# Reading a nanobody interface on a Bacillus cereus EndoU protein

The target is an EndoU domain-containing protein from Bacillus cereus, and the sequence used here may cover just one of its domains.

Target sequence: MRRNRLIGFELEIKVLQVCEVNPENGVYRAKVKVGDQVKGAPSTFFPNDWSRTEVLKAIEEAYGNARFQAGSSNAYIGVTSNGMKIRMFLTPNRKIILAFPIYKR

Starting binder, a 118-residue nanobody: QVKLEESGGGLVQAGGSLRLSCAASGSDFSDYTMGWFRQAPGKEREFVADILVYYNTTYYADSVKGRFTIYRDNYKNTVYLQMNSLKPEDTAVYYCNAKDPESFESYWGQGTQVTVSS

Predicted complex (target, then binder):
């Protein structure tokens, strides 16, 4: 199964059920299992037909213009050239530990 | 329903230690940010520490760095705040918080009093 969320994940994420798909850009939300436990809320994923290279490129684009989100300790939002918003969580050393697209209906 | 249950507060002498616990139930929080905020009388609520639970990545306010340690247990859904070298200025109500990384929707506990006497 593809990993359509970048990084820091040492544990397996398994998609249980796709809930919503944005038809314009293919970003989707799905019910997931993280390790052995079902997550209580859906997670958002890059389009299922994207390669790992496409995911990493999009994250790199968004990182280049990312702005800190007030109210968080380490969350940032950036935007790709085609308008996809990506939320990233960074370490104090500015390394990305988690990144996923923001679902837009 | 989602519940956060805090424990471990109390009265302690300056220089002493306490460990706060926050047990979450009603949902899995492994990909949430969980943490602690505190509010002293007449002051605004301030950030103390949090952990992105699944990634075990921690962050601390400057005022507690080196004295407080946030960590999760191996049984999931419980987060601890070990507070060492406590000072009178650490006196506050401590609130557990769980925040969804996608929506930033927050869940709050009822708070536990920590009082540090000189």
């Amino acid at each position: 199964m593809r990993r359509n969320r970048l990084i820091g994940f040492e544990l397996e994420i398994k998609v249980l059920q796709v809930c919503e798909v944005n038809p314009e850009n293919g970003v989707y939300r799905a019910k997931v299992k993280v390790g052995d436990q079902v997550k209580g809320a859906p997670s958002t994923f890059f389009p299922n037909d994207w390669s790992r290279t496409e995911v990493l490129k999009a994250i790199e684009e968004a990182y280049g213009n990312a702005r800190f989100q007030a109210g968080s300790s380490n969350a940032y939002i950036g935007v790709t050239s085609n308008g996809m918003k990506i939320r990233m969580f960074l370490t104090p050393n500015r390394k990305i530990i988690l990144a996923f697209p923001i679902y837009k209906r | 329903q989602v519940k956060l249950e805090e424990s471990g507060g109390g009265l302690v002498q300056a220089g002493g230690s306490l460990r706060l616990s926050c047990a979450a139930s009603g949902s899995d929080f492994s990909d949430y940010t969980m943490g602690w905020f505190r509010q002293a009388p007449g002051k605004e609520r301030e950030f103390v520490a949090d952990i992105l639970v699944y990634y075990n990545t921690t962050y601390y306010a400057d005022s507690v760095k080196g004295r407080f340690t946030i960590y999760r247990d191996n049984y999931k859904n419980t987060v601890y705040l070990q507070m060492n070298s406590l000072k009178p200025e650490d006196t506050a109500v401590y609130y557990c918080n769980a925040k969804d990384p996608e929506s930033f929707e927050s869940y709050w506990g009822q708070g536990t009093q920590v009082t540090v006497s000189s």

The site on the target centers on strands bearing hydrophobic Phe89, Ile97, Leu98 and Phe100, along with basic Arg29 and Arg87. Surrounding loops supply Arg5, Phe9, Leu11, Lys39 and a polar stretch from Gln69 to Asn74.

All structures and binding changes here come from a computer model's assessment of predicted interfaces, not from measurements. Residues are numbered sequentially along each chain, without an antibody numbering scheme. Every mutation is in the nanobody, and each mutant is built on and compared with the running best, initially the starting design.

## The CDR1 and CDR2 side of the interface

What does Asp31→Asn do in CDR1, where the aspartate forms a salt bridge with the target's Lys39? Predicted binding is weaker, and the model finds no reliable placement for the mutant. Asparagine keeps roughly the same shape, so the missing negative charge is the likely cause.

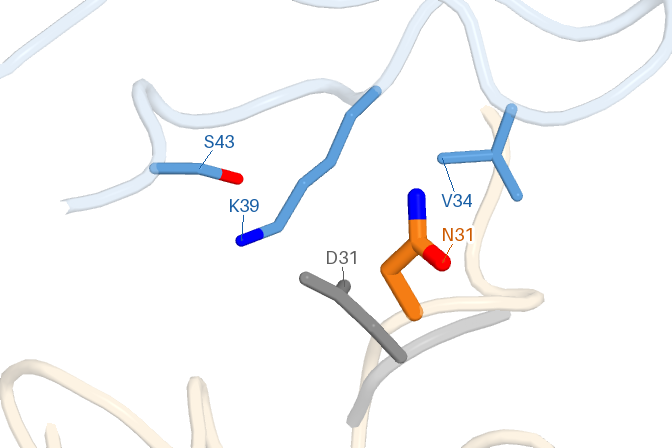
Asp31→Asn beside the target's Val34, Lys39 and Ser43, with the old side chain in gray, the new one in orange and target residues in blue. Dashes in these pictures mark polar contacts in a single prediction; the text counts only contacts that most of the models share.

How about Asp28→Asn with Asp50→Tyr? Asp28 in CDR1 rests against the target's Gln37, while Asp50 in CDR2 hydrogen-bonds to its Ser73. The pair brings a large predicted loss and an uncertain binding position. Tyrosine may be too bulky to replace the short hydrogen-bond acceptor, but either mutation could be responsible.

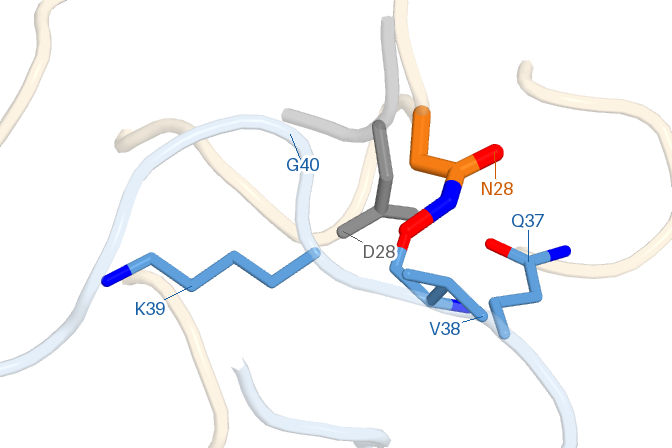
Asp28→Asn near the target's Gln37, Val38, Lys39 and Gly40.

What follows from Tyr54→Val, at a CDR2 ring that lies against the target's Phe9 and Leu11? Predicted binding is essentially unchanged, and the starting design stays. Valine still reaches Leu11 but gives up Phe9, suggesting that the ring's contact with Phe9 adds little.

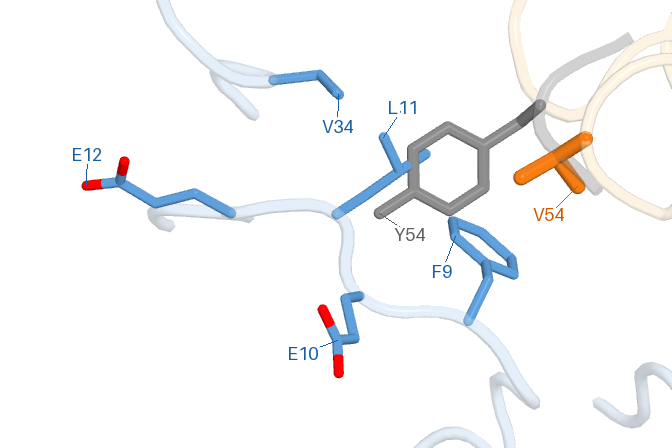
Tyr54→Val with the target's Phe9, Leu11 and Val34.

## CDR3 and the neighboring loops

What happens with Asp100→Lys, at a CDR3 residue that only grazes the target's Ala41? It is predicted to weaken binding sharply, leaving no trustworthy model of the complex. So faint a contact does not explain this. The charge reversal might disturb CDR3 or sit poorly near the target's Lys39.

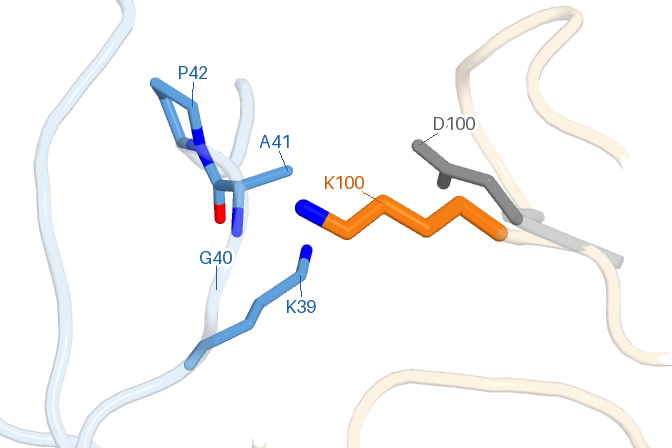
Asp100→Lys overlaid on the earlier complex, near the target's Lys39, Gly40, Ala41 and Pro42.

How do Ser27→Tyr and Tyr59→Asp fare together? Ser27 in CDR1 brushes the target's Gly40. Tyr59 in CDR2 lies along its Ser73, Asn74 and Pro92 and hydrogen-bonds to its Leu90 backbone. The combination is computed to be very unfavorable, with no dependable docking position. Position 59 has more contacts at stake, and a charge may not suit it, but the effects cannot be separated.

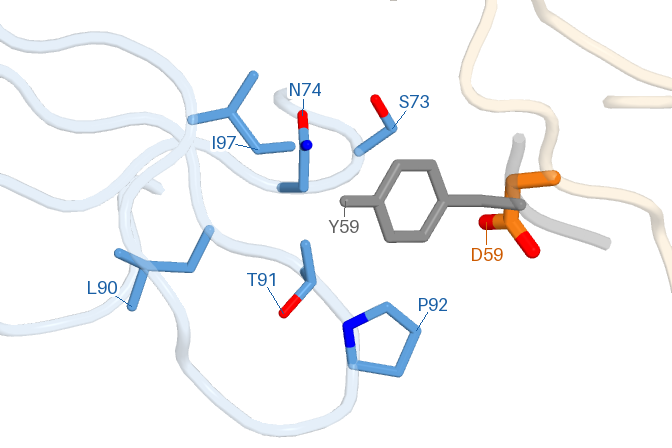
Tyr59→Asp among the target's Ser73, Asn74, Leu90 and Pro92.

What about Tyr55→Asn, where the CDR2 tyrosine sits against the target's Gly8, Phe9 and Leu98? The result is a predicted loss, and the mutant's placement is unreliable. A short polar amide probably cannot cover this hydrophobic patch as the ring does.

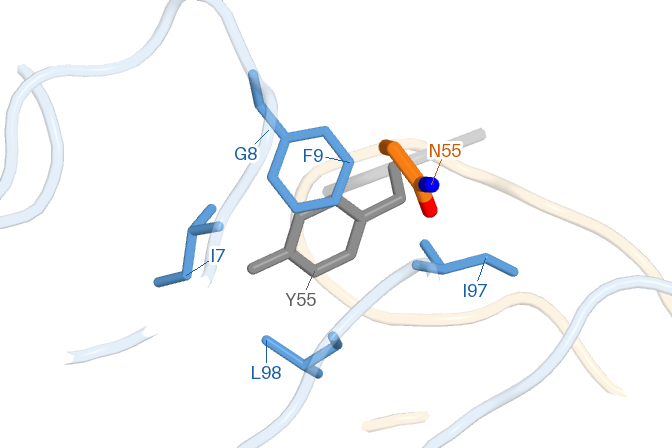
Tyr55→Asn facing the target's Gly8, Phe9 and Leu98.

What comes of pairing Thr33→Met with Lys99→His? Thr33 in CDR1 just reaches the target's Phe89, and Lys99 in CDR3 hydrogen-bonds to its Gly71 backbone. Predicted binding is much weaker, and no convincing complex emerges. Histidine may be too short for that bond, or methionine may crowd the interface.

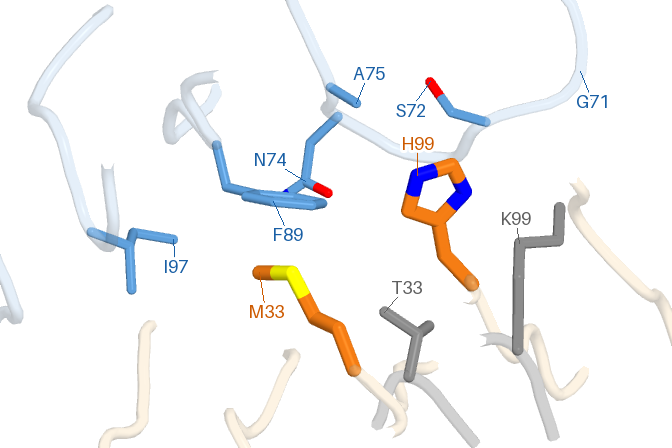
Thr33→Met and Lys99→His near the target's Gly71, Ser72 and Phe89.

What is the effect of Pro101→Val? This CDR3 proline nestles against the target's Phe89 and Phe100, and its backbone hydrogen-bonds to the target's Arg87. The mutation gives a large predicted gain, and this mutant becomes the running best. Valine keeps those interactions and also reaches the target's Leu98. Its branched side chain likely fills the hydrophobic hollow better, and removing the proline ring may let the loop settle more comfortably.

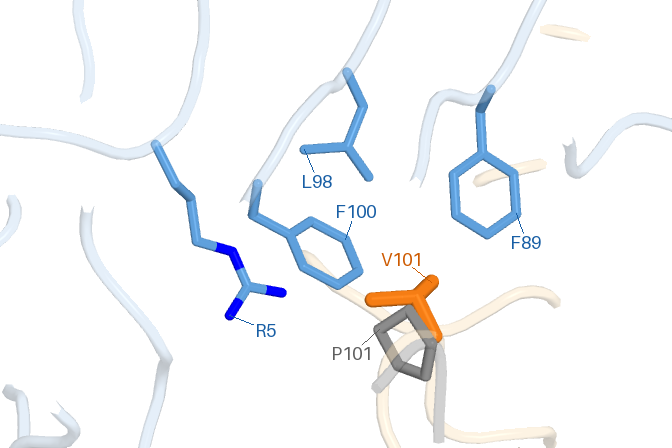
Pro101→Val amid the target's Arg5, Phe89, Leu98 and Phe100.

## Charged contacts in CDR2 and CDR3

With Val101 in place, what does Asp50→Lys do at the hydrogen bond to the target's Ser73? Predicted binding is far weaker, and the model cannot position the nanobody with confidence. This mutation stands alone, so position 50 evidently matters. A long, positive side chain is probably a poor substitute for a compact acceptor.

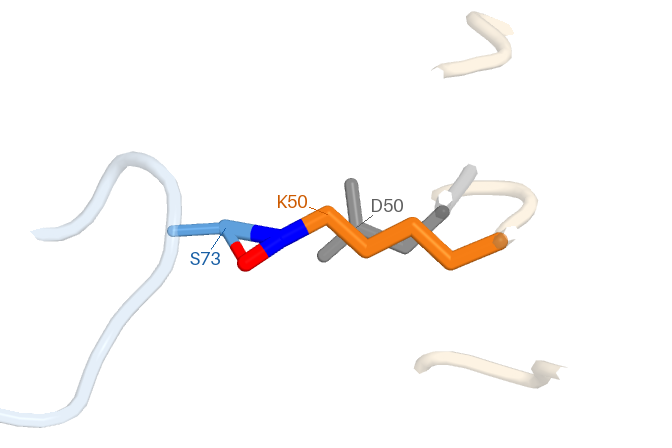
Asp50→Lys next to the target's Ser73.

And Glu102→Ile in CDR3? The glutamate forms salt bridges with the target's Arg5 and Arg29, hydrogen-bonds to both the side chain and backbone of its Thr44, and contacts its Ser43 and Phe100. The backbone at 102 also bonds to the target's Arg87. A large predicted loss follows, with the binding geometry unresolved. Isoleucine offers neither charge nor side-chain hydrogen bonds, which presumably leaves this basic pocket unsatisfied.

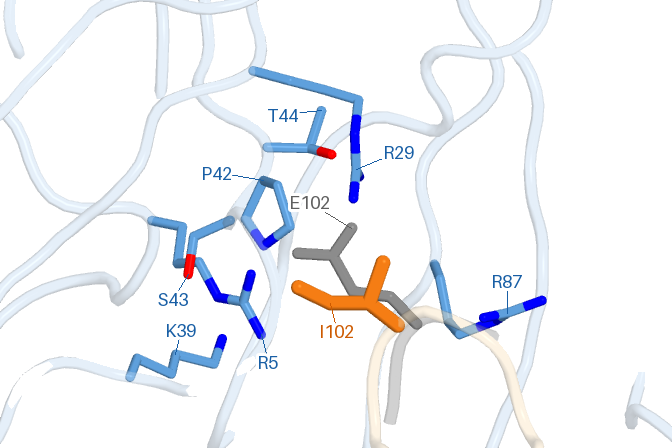
Glu102→Ile superimposed on the earlier complex, with the target's Arg5, Arg29, Thr44 and Arg87.

## The tip of CDR2 and the edges of the site

How does the interface respond to Tyr54→Asn with Tyr55→Thr? In the running best, Tyr54 touches the target's Leu11, and Tyr55 covers its Leu6, Phe9 and Leu98. Together they are predicted to weaken binding greatly. Asn54 only skims the target's Ile7 and Leu11, while Thr55 contacts its Ile97 instead of the old patch. New contacts appear elsewhere, but the nanobody's Leu52 and Thr57 come away from the target's Phe89 and Ile97, respectively. Reduced hydrophobic coverage is a plausible cause, in line with Tyr55→Asn.

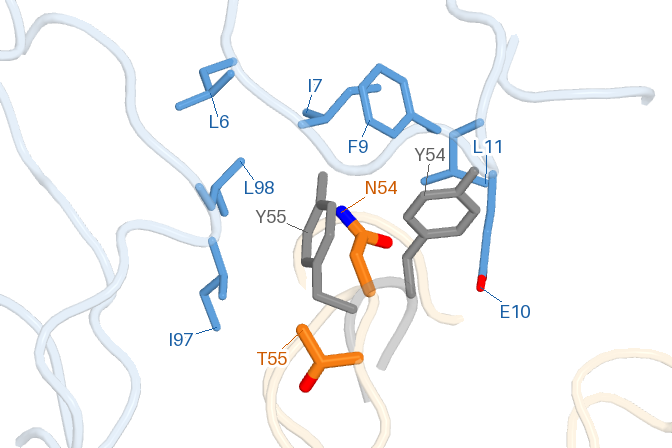
Tyr54→Asn and Tyr55→Thr near the target's Leu6, Phe9, Leu11, Ile97 and Leu98.

What does Ser27→Phe change, now that the serine hydrogen-bonds to the target's Gly40 backbone? Predicted binding stays about level, and the mutation is not kept. Phe27 makes no lasting target contact, while the nanobody's Asp31 gains a hydrogen bond to the target's Ser43 and Tyr55 reaches its Ile97. Position 27 seems to tolerate a ring, which points tentatively to Tyr59→Asp as the trouble in the earlier pair.

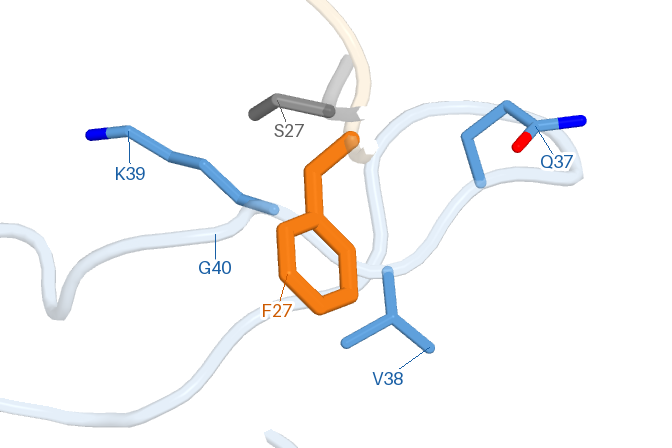
Ser27→Phe beside the target's Gln37, Val38, Lys39 and Gly40.

Where does Asp50→Ile with Phe104→Leu lead? Asp50 bonds to the target's Ser73, and Phe104 in CDR3 leans on its Gln69, Ser72 and Arg87. This mutant is computed to be highly unfavorable and has no well-defined binding position. Isoleucine cannot make the hydrogen bond, and leucine lacks a flat face to lay against arginine. Either could contribute, though every replacement of Asp50 so far accompanies a large predicted loss.

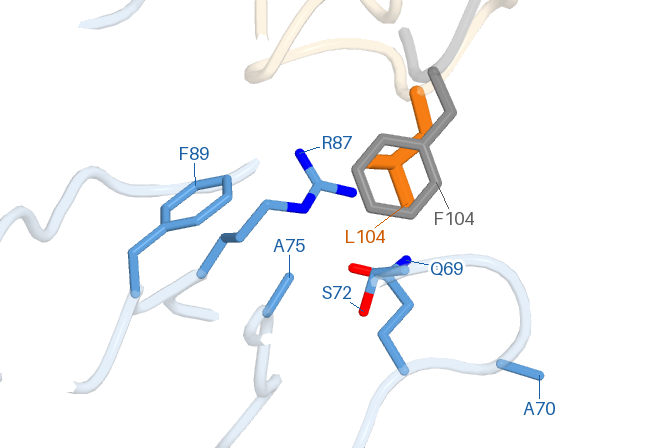
Phe104→Leu with the target's Gln69, Ser72, Ala75 and Arg87.

What do Tyr54→Trp and Lys99→Arg do together? Tyr54 contacts the target's Leu11, and Lys99 bonds to its Gly71 backbone. Predicted binding is stronger, and both mutations join the running best. The nanobody shifts, placing Trp54 against the target's Val34, Gln37 and Lys39, while Arg99 preserves the Gly71 bond. The nanobody's framework Phe47 now meets the target's Ser73, though some contacts disappear, including Tyr59's bond to the target's Leu90. The broad indole may suit its new surface, but arginine or the shift itself could equally account for the predicted gain.

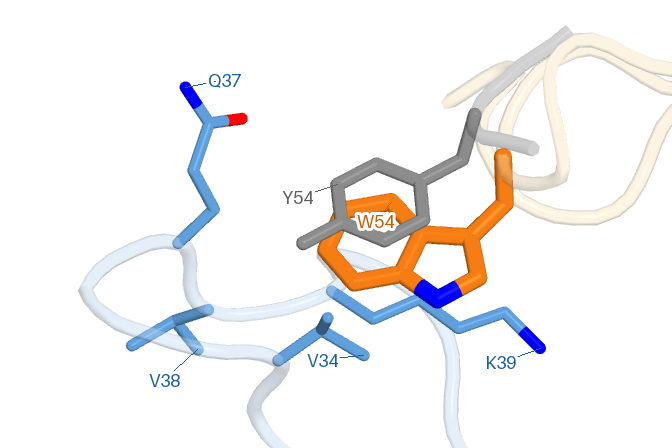
Tyr54→Trp by the target's Val34, Gln37, Val38 and Lys39, with the earlier nanobody overlaid on the mutant complex.

What happens when Leu52→Arg accompanies Tyr55→Leu in CDR2? Leu52 rests on the target's Phe89. Tyr55 now hydrogen-bonds to the target's Arg5 and spans its Ile7, Phe9, Leu11 and Leu98. The predicted loss is large, and the model settles on no credible arrangement. Arginine would bring charge to a hydrophobic surface, and leucine lacks tyrosine's reach and hydroxyl, so both are suspects.

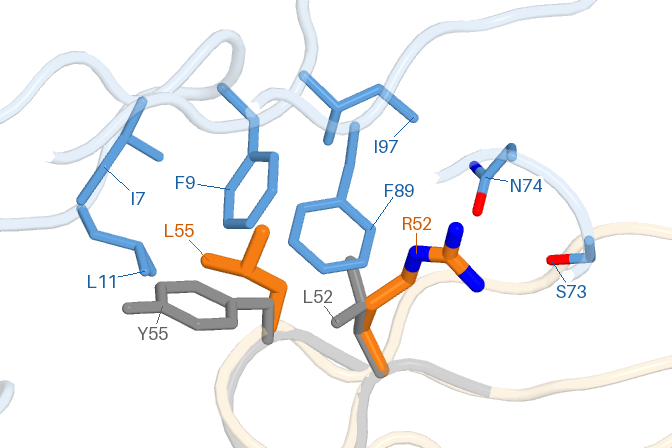
Leu52→Arg and Tyr55→Leu mapped onto the earlier complex, near the target's Ile7, Phe9, Leu11, Phe89 and Ile97.

How about Tyr55→Ser with Phe104→Gly? Tyr55 has those same contacts, and Phe104 lies against the target's Gln69, Ala75 and Arg87. The pair is predicted to weaken binding. The nanobody moves, Ser55 touches the target's Glu10, and Gly104 makes only glancing contact. The nanobody's Val53 and Trp54 find new partners, but Asp31 leaves the target's Lys39 and Asp50 loses its bond to the target's Ser73. Removing both rings probably loosens the fit, although their shares are unknown.

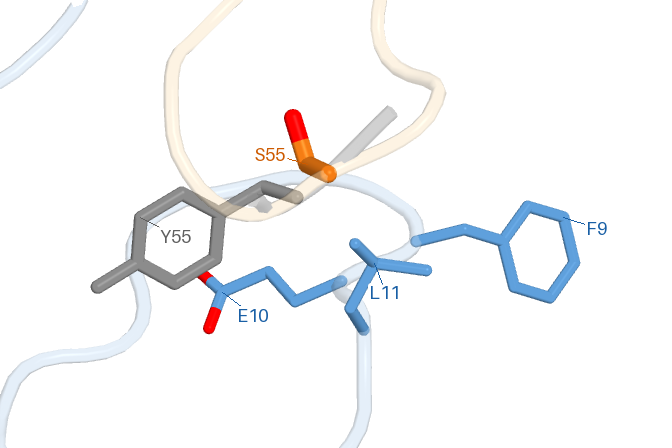
Tyr55→Ser near the target's Phe9, Glu10 and Leu11, with the earlier nanobody superimposed on the mutant complex.

## Around the target's Ser73

What does Tyr59→Asn do, where the ring still lies along the target's Ser73, Asn74 and Pro92? It is computed to be favorable and enters the running best. Asn59 hydrogen-bonds to both the backbone and side chain of Ser73. Nearby, the nanobody's Thr57 takes over from Tyr55 in contacting the target's Phe9. A neutral amide can both donate and accept hydrogen bonds, which may suit this loop better than tyrosine's bulk or aspartate's charge.

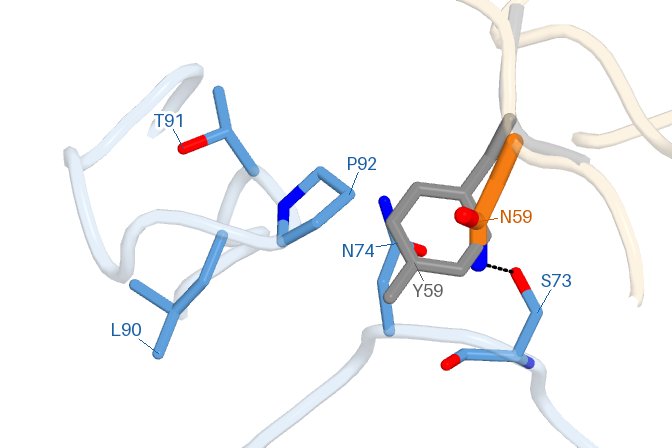
Tyr59→Asn alongside the target's Ser73, Asn74, Leu90 and Pro92.

What results from Thr33→Ile with Asn59→Thr, given Thr33's light touch on the target's Phe89 and Asn59's bonds to its Ser73? Predicted binding is much weaker. Ile33 sits more fully against Phe89, and Thr59 bonds to the target's Asn74 instead of Ser73. The nanobody's Asp31 and Tyr55 trade their contacts with the target's Lys39 for others, and Glu102 loses its bond to the target's Thr44 backbone. Extra bulk at 33 or lost Ser73 bonds could each be unsettling the interface.

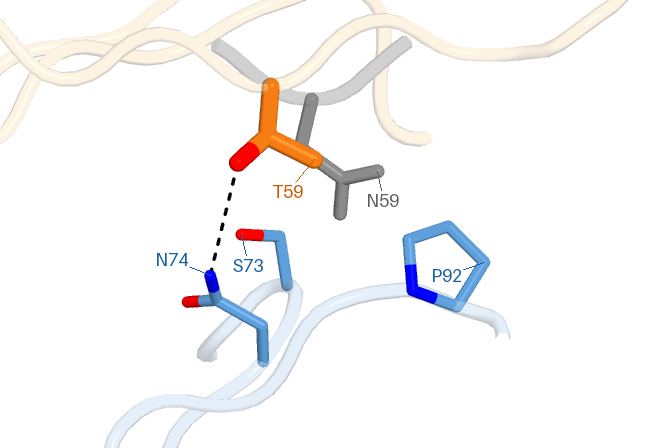
Asn59→Thr near the target's Ser73, Asn74 and Pro92.

## What this target wants from a binder

The best design overall carries Tyr54→Trp, Tyr59→Asn, Lys99→Arg and Pro101→Val. Its predicted binding is much stronger than the starting nanobody's, and its interface is modelled with confidence.

Final sequence: QVKLEESGGGLVQAGGSLRLSCAASGSDFSDYTMGWFRQAPGKEREFVADILVWYNTTNYADSVKGRFTIYRDNYKNTVYLQMNSLKPEDTAVYYCNARDVESFESYWGQGTQVTVSS

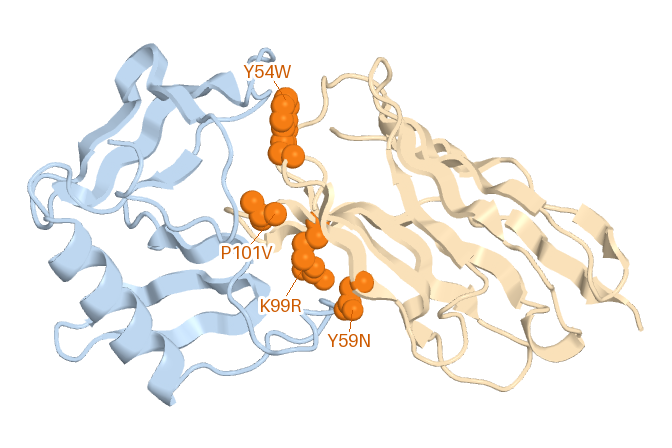
The final complex, with the target in pale blue, the nanobody in pale orange and the side chains that differ from the start as orange spheres.

The predictions favor a hydrophobic center, with valine at binder position 101 against the target's Phe89 and Phe100, and tyrosine at 55 over the patch around its Leu98. Leu52 and Phe104 also look worth keeping, though they are only changed in pairs.

Around that center, they favor acidic side chains: Glu102 for the target's Arg5, Arg29 and Thr44, Asp31 for its Lys39, and Asp50 for its Ser73. Asp100 is preferred to lysine despite little direct contact. A neutral asparagine at 59 suits the Ser73 loop. Trp54 beside the target's Val34 and Arg99 at its Gly71 backbone are supported only as a combination.

The predictions argue against neutralizing or reversing those acidic residues and against a small polar residue at 55. Enlarging Thr33 is also suspect, though never tested alone. Position 27 appears more forgiving, as does position 54 in the starting design.